# Interface edits in a minibinder against a TIGR03667 family PPOX class F420-dependent oxidoreductase from Chloroflexota

Target sequence: MIDFTSKFGRVVKGHLGNQYVIWLTTVDSNLTPQPRPVWFVWQDDTFLIFSKPKAHKVSHITKNPKVALHFNTDDTGDQHVIVFTGEAAIEPDSPPAHQVHAYFEKYKEGIADLGMTPEEFSRDFSTAIKIKPAEVRGWE

Starting binder sequence: SRLRTYRLRADLEDADGATSTVVFEVETADPDLAGREAPVSPAPIPPPDGDILPERGTARFSDDGRRATITTPAHSFEVDDRNITAPGILID

In silico complex, binder last:
């Protein structure tokens, strides 16, 4: 369980609310960790990510749900190190991305920068991934 | 002459069947890219799912300028004119 009331926990809550990307590490069929930067929102004590249905991370998660997530530090040596471990699942009944208020408000300009309408984006990035963190580690 | 920025949105399917959408930029002073080669770089748009990490490469435009092939060290992309955009209009 994440304790958002500690000093470190408040830093974690801040990053969950204001960071544009997170690195999602999945494990491939050769047991190789595969880190990738992804768009995300934090809601209902889970990460929500939308991906292409045939993305490698979708096949990885289907075979092995164990994942890690971490935020970048900045290039000035930011001390805020935040790493999550947990399990990912495909959510087949999620609303489309542009209808998830927190996700669309966060990424509507990014979707436009891809040259896509909201409906095109949701059609292409149609696989919802939910990740429940089991543990958060790091320092502030 | 002034620089123009073209954005090329490409869909890639790799050898394993995995798919990604990537955006590249071409900056050039040339108003006509038909039959030309130009260097491309990834657009500065953070990826939504990051599955294929785009790299710098070269775009080769068709003789009519309506298509492009983008070649990077790892991949080759095909782009048609519905996915070639010049964001913004520059005043000369």

All structures are modeled, and the effects on binding are estimates that no experiment has tested.

## The binder's central loop and first two strands

Design 1 makes the loop edits P46Y and P47V in the starting binder, and as a result predicted affinity is gained. Like the proline it replaces, Tyr46 touches target Val21 and forms a backbone hydrogen bond to Trp39, but it also reaches target Tyr20, Pro37 and Asn72, hydrogen bonding to the last. Val47 only grazes the target and loses Pro47's backbone bond to Trp39. The tyrosine's longer reach may explain the gain, although neither edit is tested alone. This design becomes the template, the best so far and the basis for further edits.

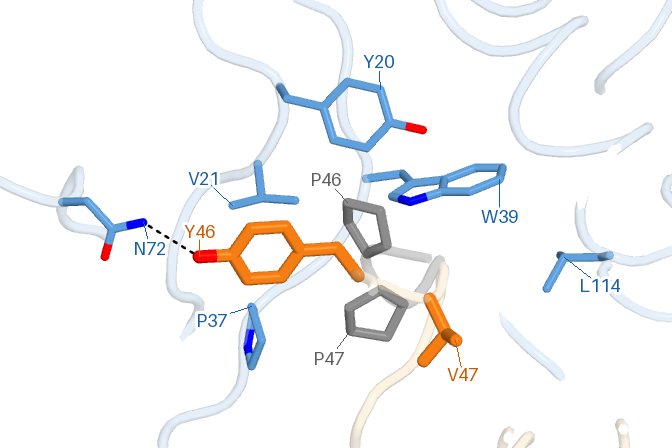
P46Y and P47V near target Tyr20, Val21, Pro37, Trp39 and Asn72, with old side chains in gray, new ones in orange and target residues in blue. In every panel, a dashed line is a polar contact in that particular model; the text counts only contacts that most of the models share.

Design 2 introduces D11W and D14S in the first strand and, versus the template, is predicted to bind far worse. In the template, Asp11 forms a salt bridge with target Lys52 and Asp14 hydrogen bonds to target His56. The variant cannot be placed reliably, so its contacts are unknown, but removing acids beside these basic residues is a plausible cause.

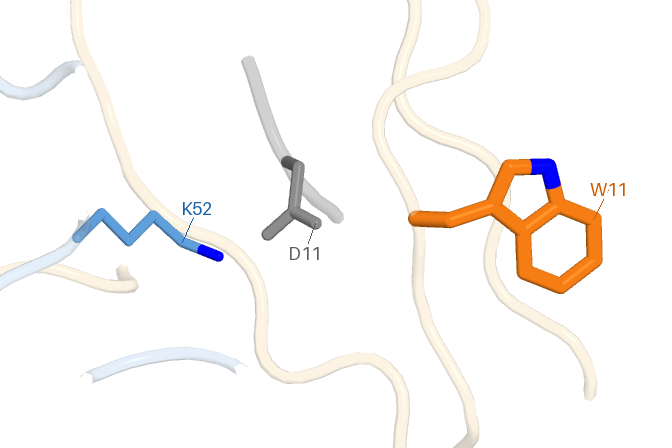
D11W beside target Lys52, with the variant overlaid on the template's pose.

With A18S and P48A, design 3 appears in the model to bind less tightly. Ala18 rests against target His56, while Pro48 sits among target Trp39, Leu114, Phe121 and Phe125. Alanine would fill less of this hydrophobic pocket and stiffen the loop less, although the variant's pose is too uncertain to confirm this.

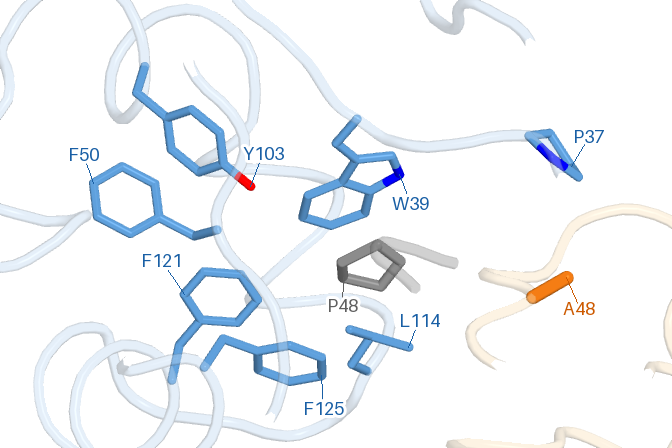
P48A among target Trp39, Leu114, Phe121 and Phe125, overlaid on the template's pose.

Design 4 combines T19A and G50A, and its predicted affinity rises far above the template's. Ala19 keeps the threonine's backbone hydrogen bond with target Lys54 and now lies against Lys52 and Lys54. Gly50 only brushes the target, whereas Ala50 settles against target Pro37 and bonds through its backbone to Pro37 and Lys57. Small methyl side chains seem to permit a close fit at both sites. Elsewhere, binder Arg7 and Glu13 gain salt bridges to target Asp113 and Lys54, while Tyr46 loses its contacts with Val21, Pro37 and Trp39. Both edits enter the template.

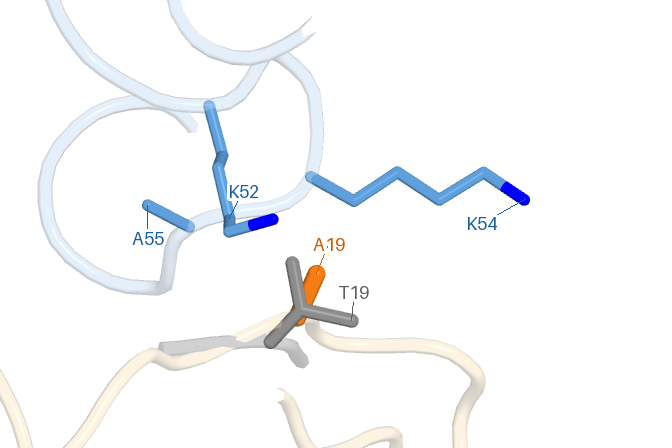
T19A beside target Lys52, Lys54 and Ala55.

As a result of A19M and V47F, design 5 loses much of its predicted affinity. Met19 retains the contacts with target Lys54 but not with Lys52, and binder Glu13 loses its salt bridge. Phe47, like the valine, scarcely meets the target. The added bulk seems to buy no useful packing.

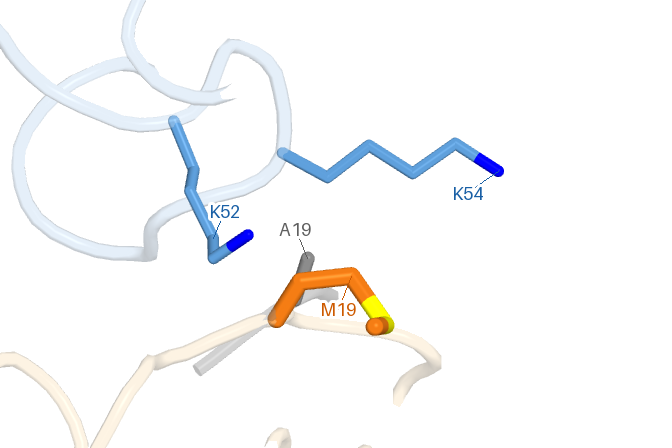
A19M next to target Lys52 and Lys54.

## Around target Arg36, Pro37 and Lys57

Design 6 carries S20E and L53M and is expected to bind far worse than the template. Glu20 remains as peripheral as the serine, and Met53 adds target Pro37 to the leucine's contact with Arg36. Backbone bonds from binder Ala50 to Lys57 and from Asp51 to Arg36 disappear, but other polar contacts form, so the contacts do not readily explain the drop.

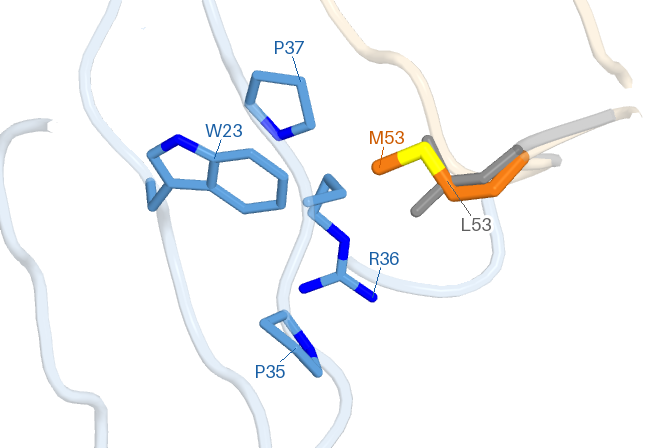
L53M near target Trp23, Pro35, Arg36 and Pro37.

With P48V and A50D, design 7 appears to bind much less tightly in the model. Val48 leaves the hydrophobic pocket for target Pro37, giving up the backbone bond to Trp39. Asp50 lies against target His56 instead of Pro37 and Lys57, and binder Asp49 loses its hold on target Ser51. The loop apparently cannot keep its seating with this pair.

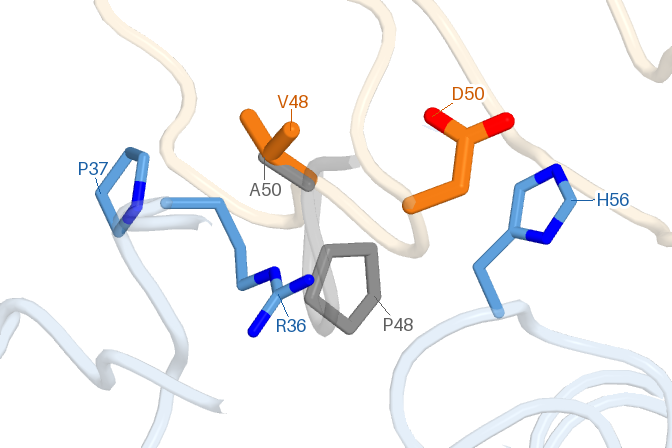
P48V and A50D near target Arg36, Pro37 and His56, with the template overlaid on the new pose.

Design 8 pairs R7Y with D49Y, and its predicted affinity sinks far below the template's. Arg7 normally forms a salt bridge with target Asp113. Asp49 hydrogen bonds to target Ser51 and the Lys52 backbone while nestling against Lys57 and Phe125. No dependable pose emerges, but tyrosine lacks either charge and is probably too large for the Asp49 site.

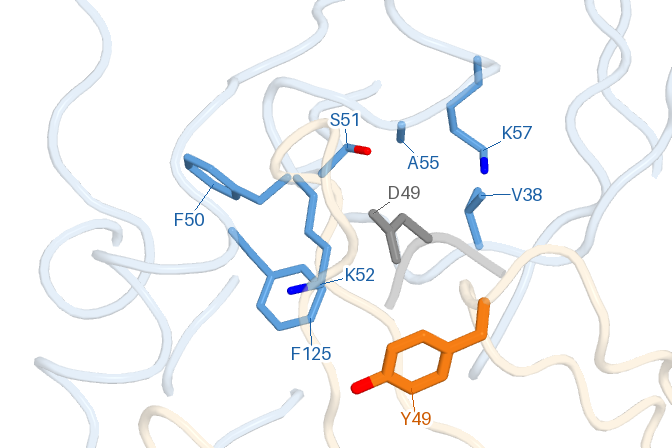
D49Y near target Ser51, Lys52, Lys57 and Phe125, overlaid on the template's pose.

Design 9 makes P44R and P87V, and a large share of predicted affinity is lost. Pro44 skims target Pro37 and Pro87 leans on target Asp113, whereas neither replacement keeps a lasting contact. Binder Ile45 also loses its contacts with target Val21 and Trp39, suggesting that one or both prolines help shape the binding loops.

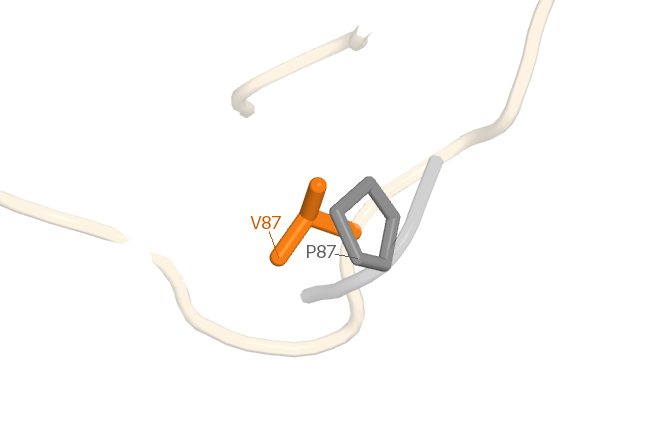
P87V, with the template overlaid on the new pose and no target residue near enough to draw.

Design 10, with G17A and Y46R, is predicted to bind far worse than the template. Gly17 lies at the fringe of target Lys54, and Tyr46 rests on target Tyr20. The model gives no trustworthy pose. Arginine would forfeit the contact between aromatic rings, and alanine may strain a backbone that suits glycine.

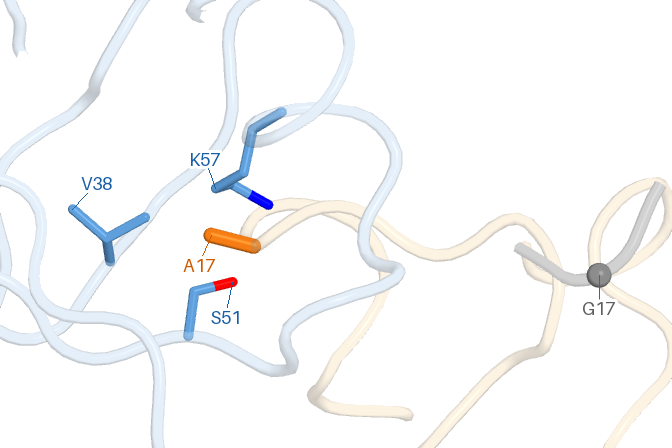
G17A with target Val38, Ser51 and Lys57, the variant overlaid on the template's pose.

With D51N alone, design 11 appears in the model to bind much less tightly. Asn51 keeps the backbone bond to target Arg36 and gains a hydrogen bond to Lys57, but loses the aspartate's salt bridge with Arg36 and its contacts with His56. Because the two side chains are similar in size, the negative charge is probably what this basic patch requires.

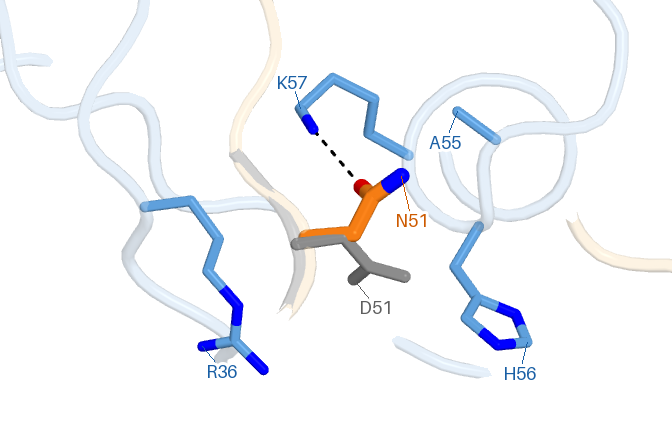
D51N among target Arg36, Ala55, His56 and Lys57.

Design 12 combines E13D and D51V, and its predicted affinity falls far below the template's. Its placement is uncertain. Valine cannot reproduce Asp51's salt bridge to target Arg36, consistent with design 11, and Asp13 may be too short to reach target Lys54 as Glu13 does.

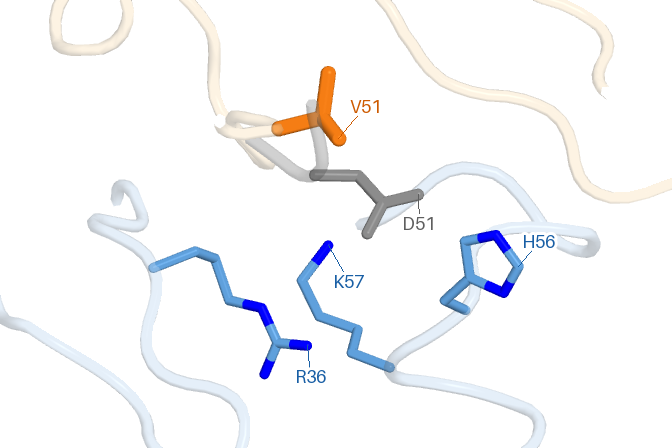
D51V near target Arg36, His56 and Lys57.

## The flanks near target His56, Tyr20 and Asp113

Design 13 makes the single edit D14E, and as a result predicted affinity is gained. Glu14, like Asp14, only brushes target His56, but nearby binder Asp16 now lies against that histidine and hydrogen bonds to it. The benefit may therefore be indirect, and it comes despite the loss of Glu13's salt bridge and Ala50's backbone bond with target Pro37. D14E joins the template.

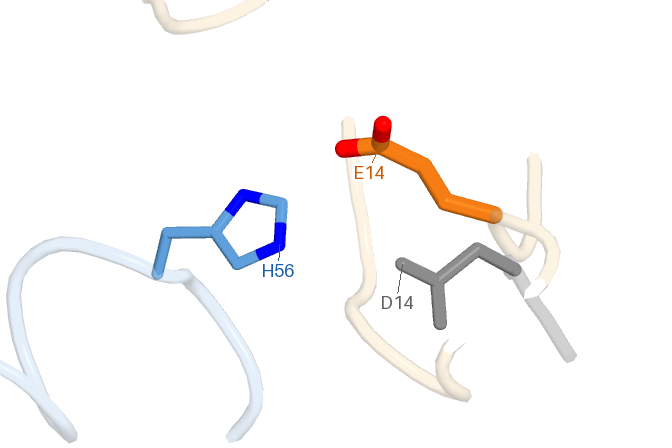
D14E beside target His56.

Design 14 carries Y46P and P54A and, versus the template, is expected to bind far worse. The restored Pro46 touches target Val21 and Pro37 instead of Tyr20, while binder position 54 has no persistent contact with either side chain. Binder Ala19 and Thr21 also lose target Lys52, so the disturbance seems to spread from the loop to the second strand.

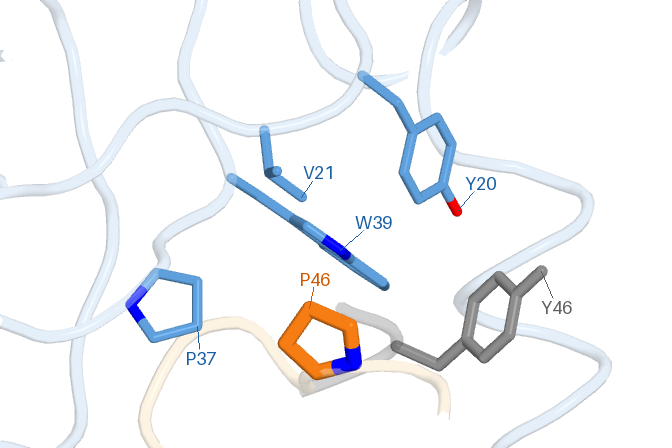
Y46P near target Tyr20, Val21, Pro37 and Trp39.

With I45T and P48S, design 15 appears to bind much less tightly, and its modeled pose shifts. Thr45 keeps the backbone bond to target Trp39 but loses the isoleucine's contact with Val21. Ser48 leaves the hydrophobic pocket, and binder Val47 moves against target Trp39, Phe121 and Phe125 instead. That rearrangement evidently does not compensate, and binder Asp49 loses its hydrogen bond to target Ser51.

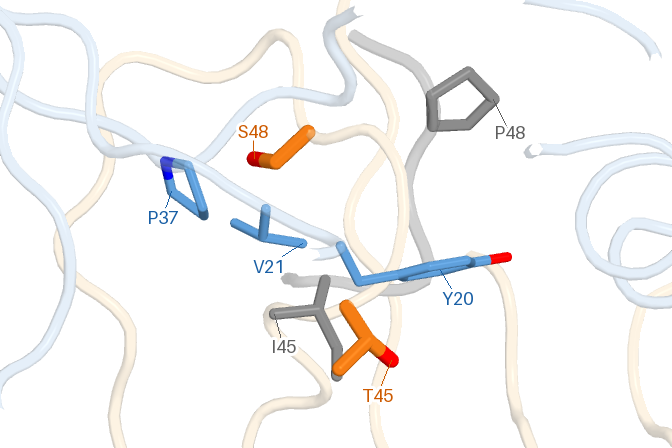
P48S and I45T near target Tyr20, Val21 and Pro37, with the template overlaid on the new pose.

Design 16 introduces A50S and T85S, and its predicted affinity drops far below the template's. Ser50 stays against target Pro37 and hydrogen bonds to its backbone, but loses the bond to Lys57. Ser85 gives up Thr85's packing and hydrogen bond with target Asp113, perhaps because the threonine methyl helps position the hydroxyl. Binder Ala19 also loses its packing against the target lysines.

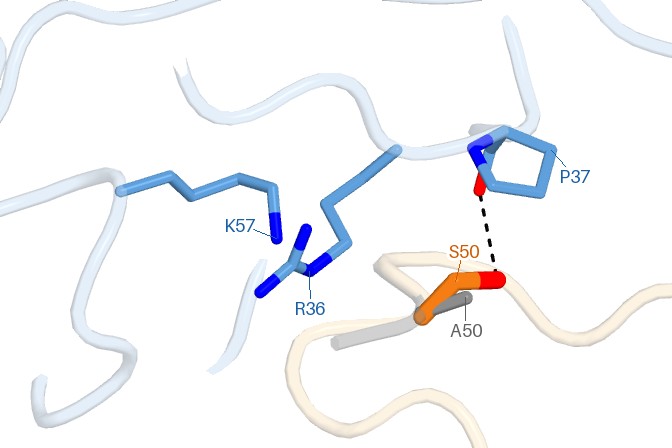
A50S beside target Arg36, Pro37 and Lys57.

As a result of R9F alone, design 17 loses much of its predicted affinity. Arg9 hydrogen bonds to the backbone of target Leu114 and lies along Leu114 and Met116. Phe9 touches Asp113 and Leu114 but cannot form that bond, and the packing of binder Asp16 and Ala19 is lost as well. The site seems to need a long side chain ending in a hydrogen bond donor.

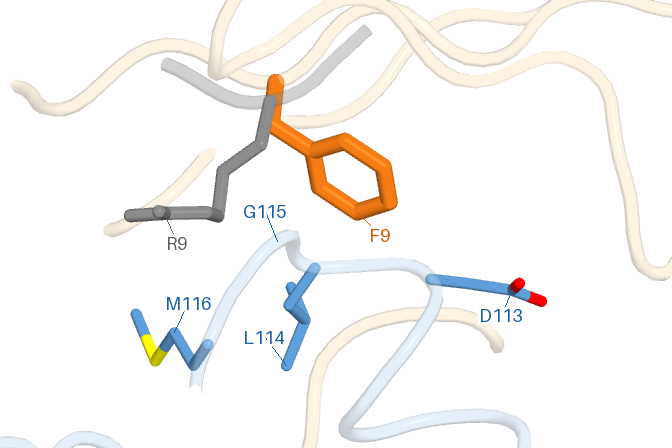
R9F near target Asp113, Leu114, Gly115 and Met116.

Design 18 restores two starting residues through A19T and Y46P and is predicted to bind far worse than the template. No credible pose is found. The edits remove the alanine fitted against target Lys52 and Lys54 and the tyrosine resting on target Tyr20, and either could contribute.

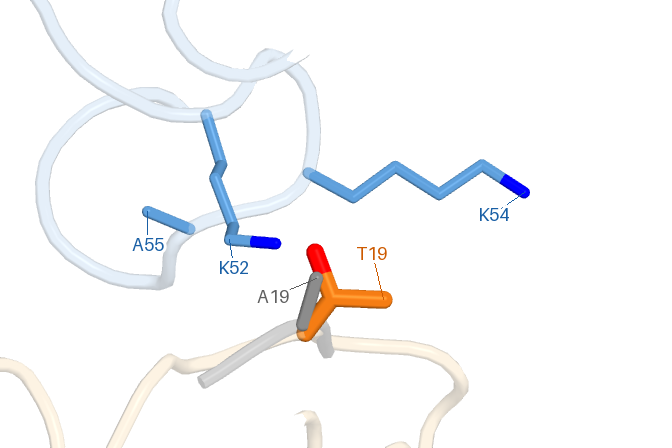
A19T beside target Lys52, Lys54 and Ala55.

## What the target favors

The best design overall is design 13, which carries D14E, T19A, P46Y, P47V and G50A. It is predicted to bind far better than the starting binder, and its interface is modeled with confidence.

Final binder sequence: SRLRTYRLRADLEEADGAASTVVFEVETADPDLAGREAPVSPAPIYVPDADILPERGTARFSDDGRRATITTPAHSFEVDDRNITAPGILID

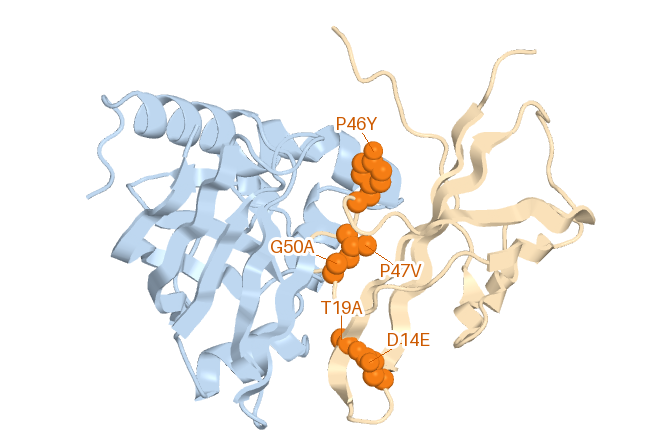
The final complex, with the target in pale blue, the binder in pale orange and side chains that differ from the start as orange spheres.

The predictions favor a closely fitted central loop. Binder Pro48 fills the pocket formed by target Trp39, Leu114, Phe121 and Phe125, while binder Ile45 and Tyr46 supply nonpolar and aromatic contact with target Val21 and Tyr20. Binder Asp49 hydrogen bonds around target Ser51, and binder Asp51 places a negative charge against target Arg36 and His56. Alanine suits binder positions 19 and 50, where the backbone bonds directly to the target.

On the flanks, the models favor acids at binder positions 11, 14 and 16 near target Lys52 and His56, with glutamate preferred to aspartate at 14. Binder Arg7, Arg9, Thr85 and Pro87 hold the target segment from Asp113 to Met116.

The predictions argue most directly against neutralizing binder Asp51 or replacing Arg9 with phenylalanine, since both edits are tested alone. Paired edits also weigh against replacing Pro48 or Tyr46, putting a bulky residue at 49, or enlarging Ala19 or Ala50.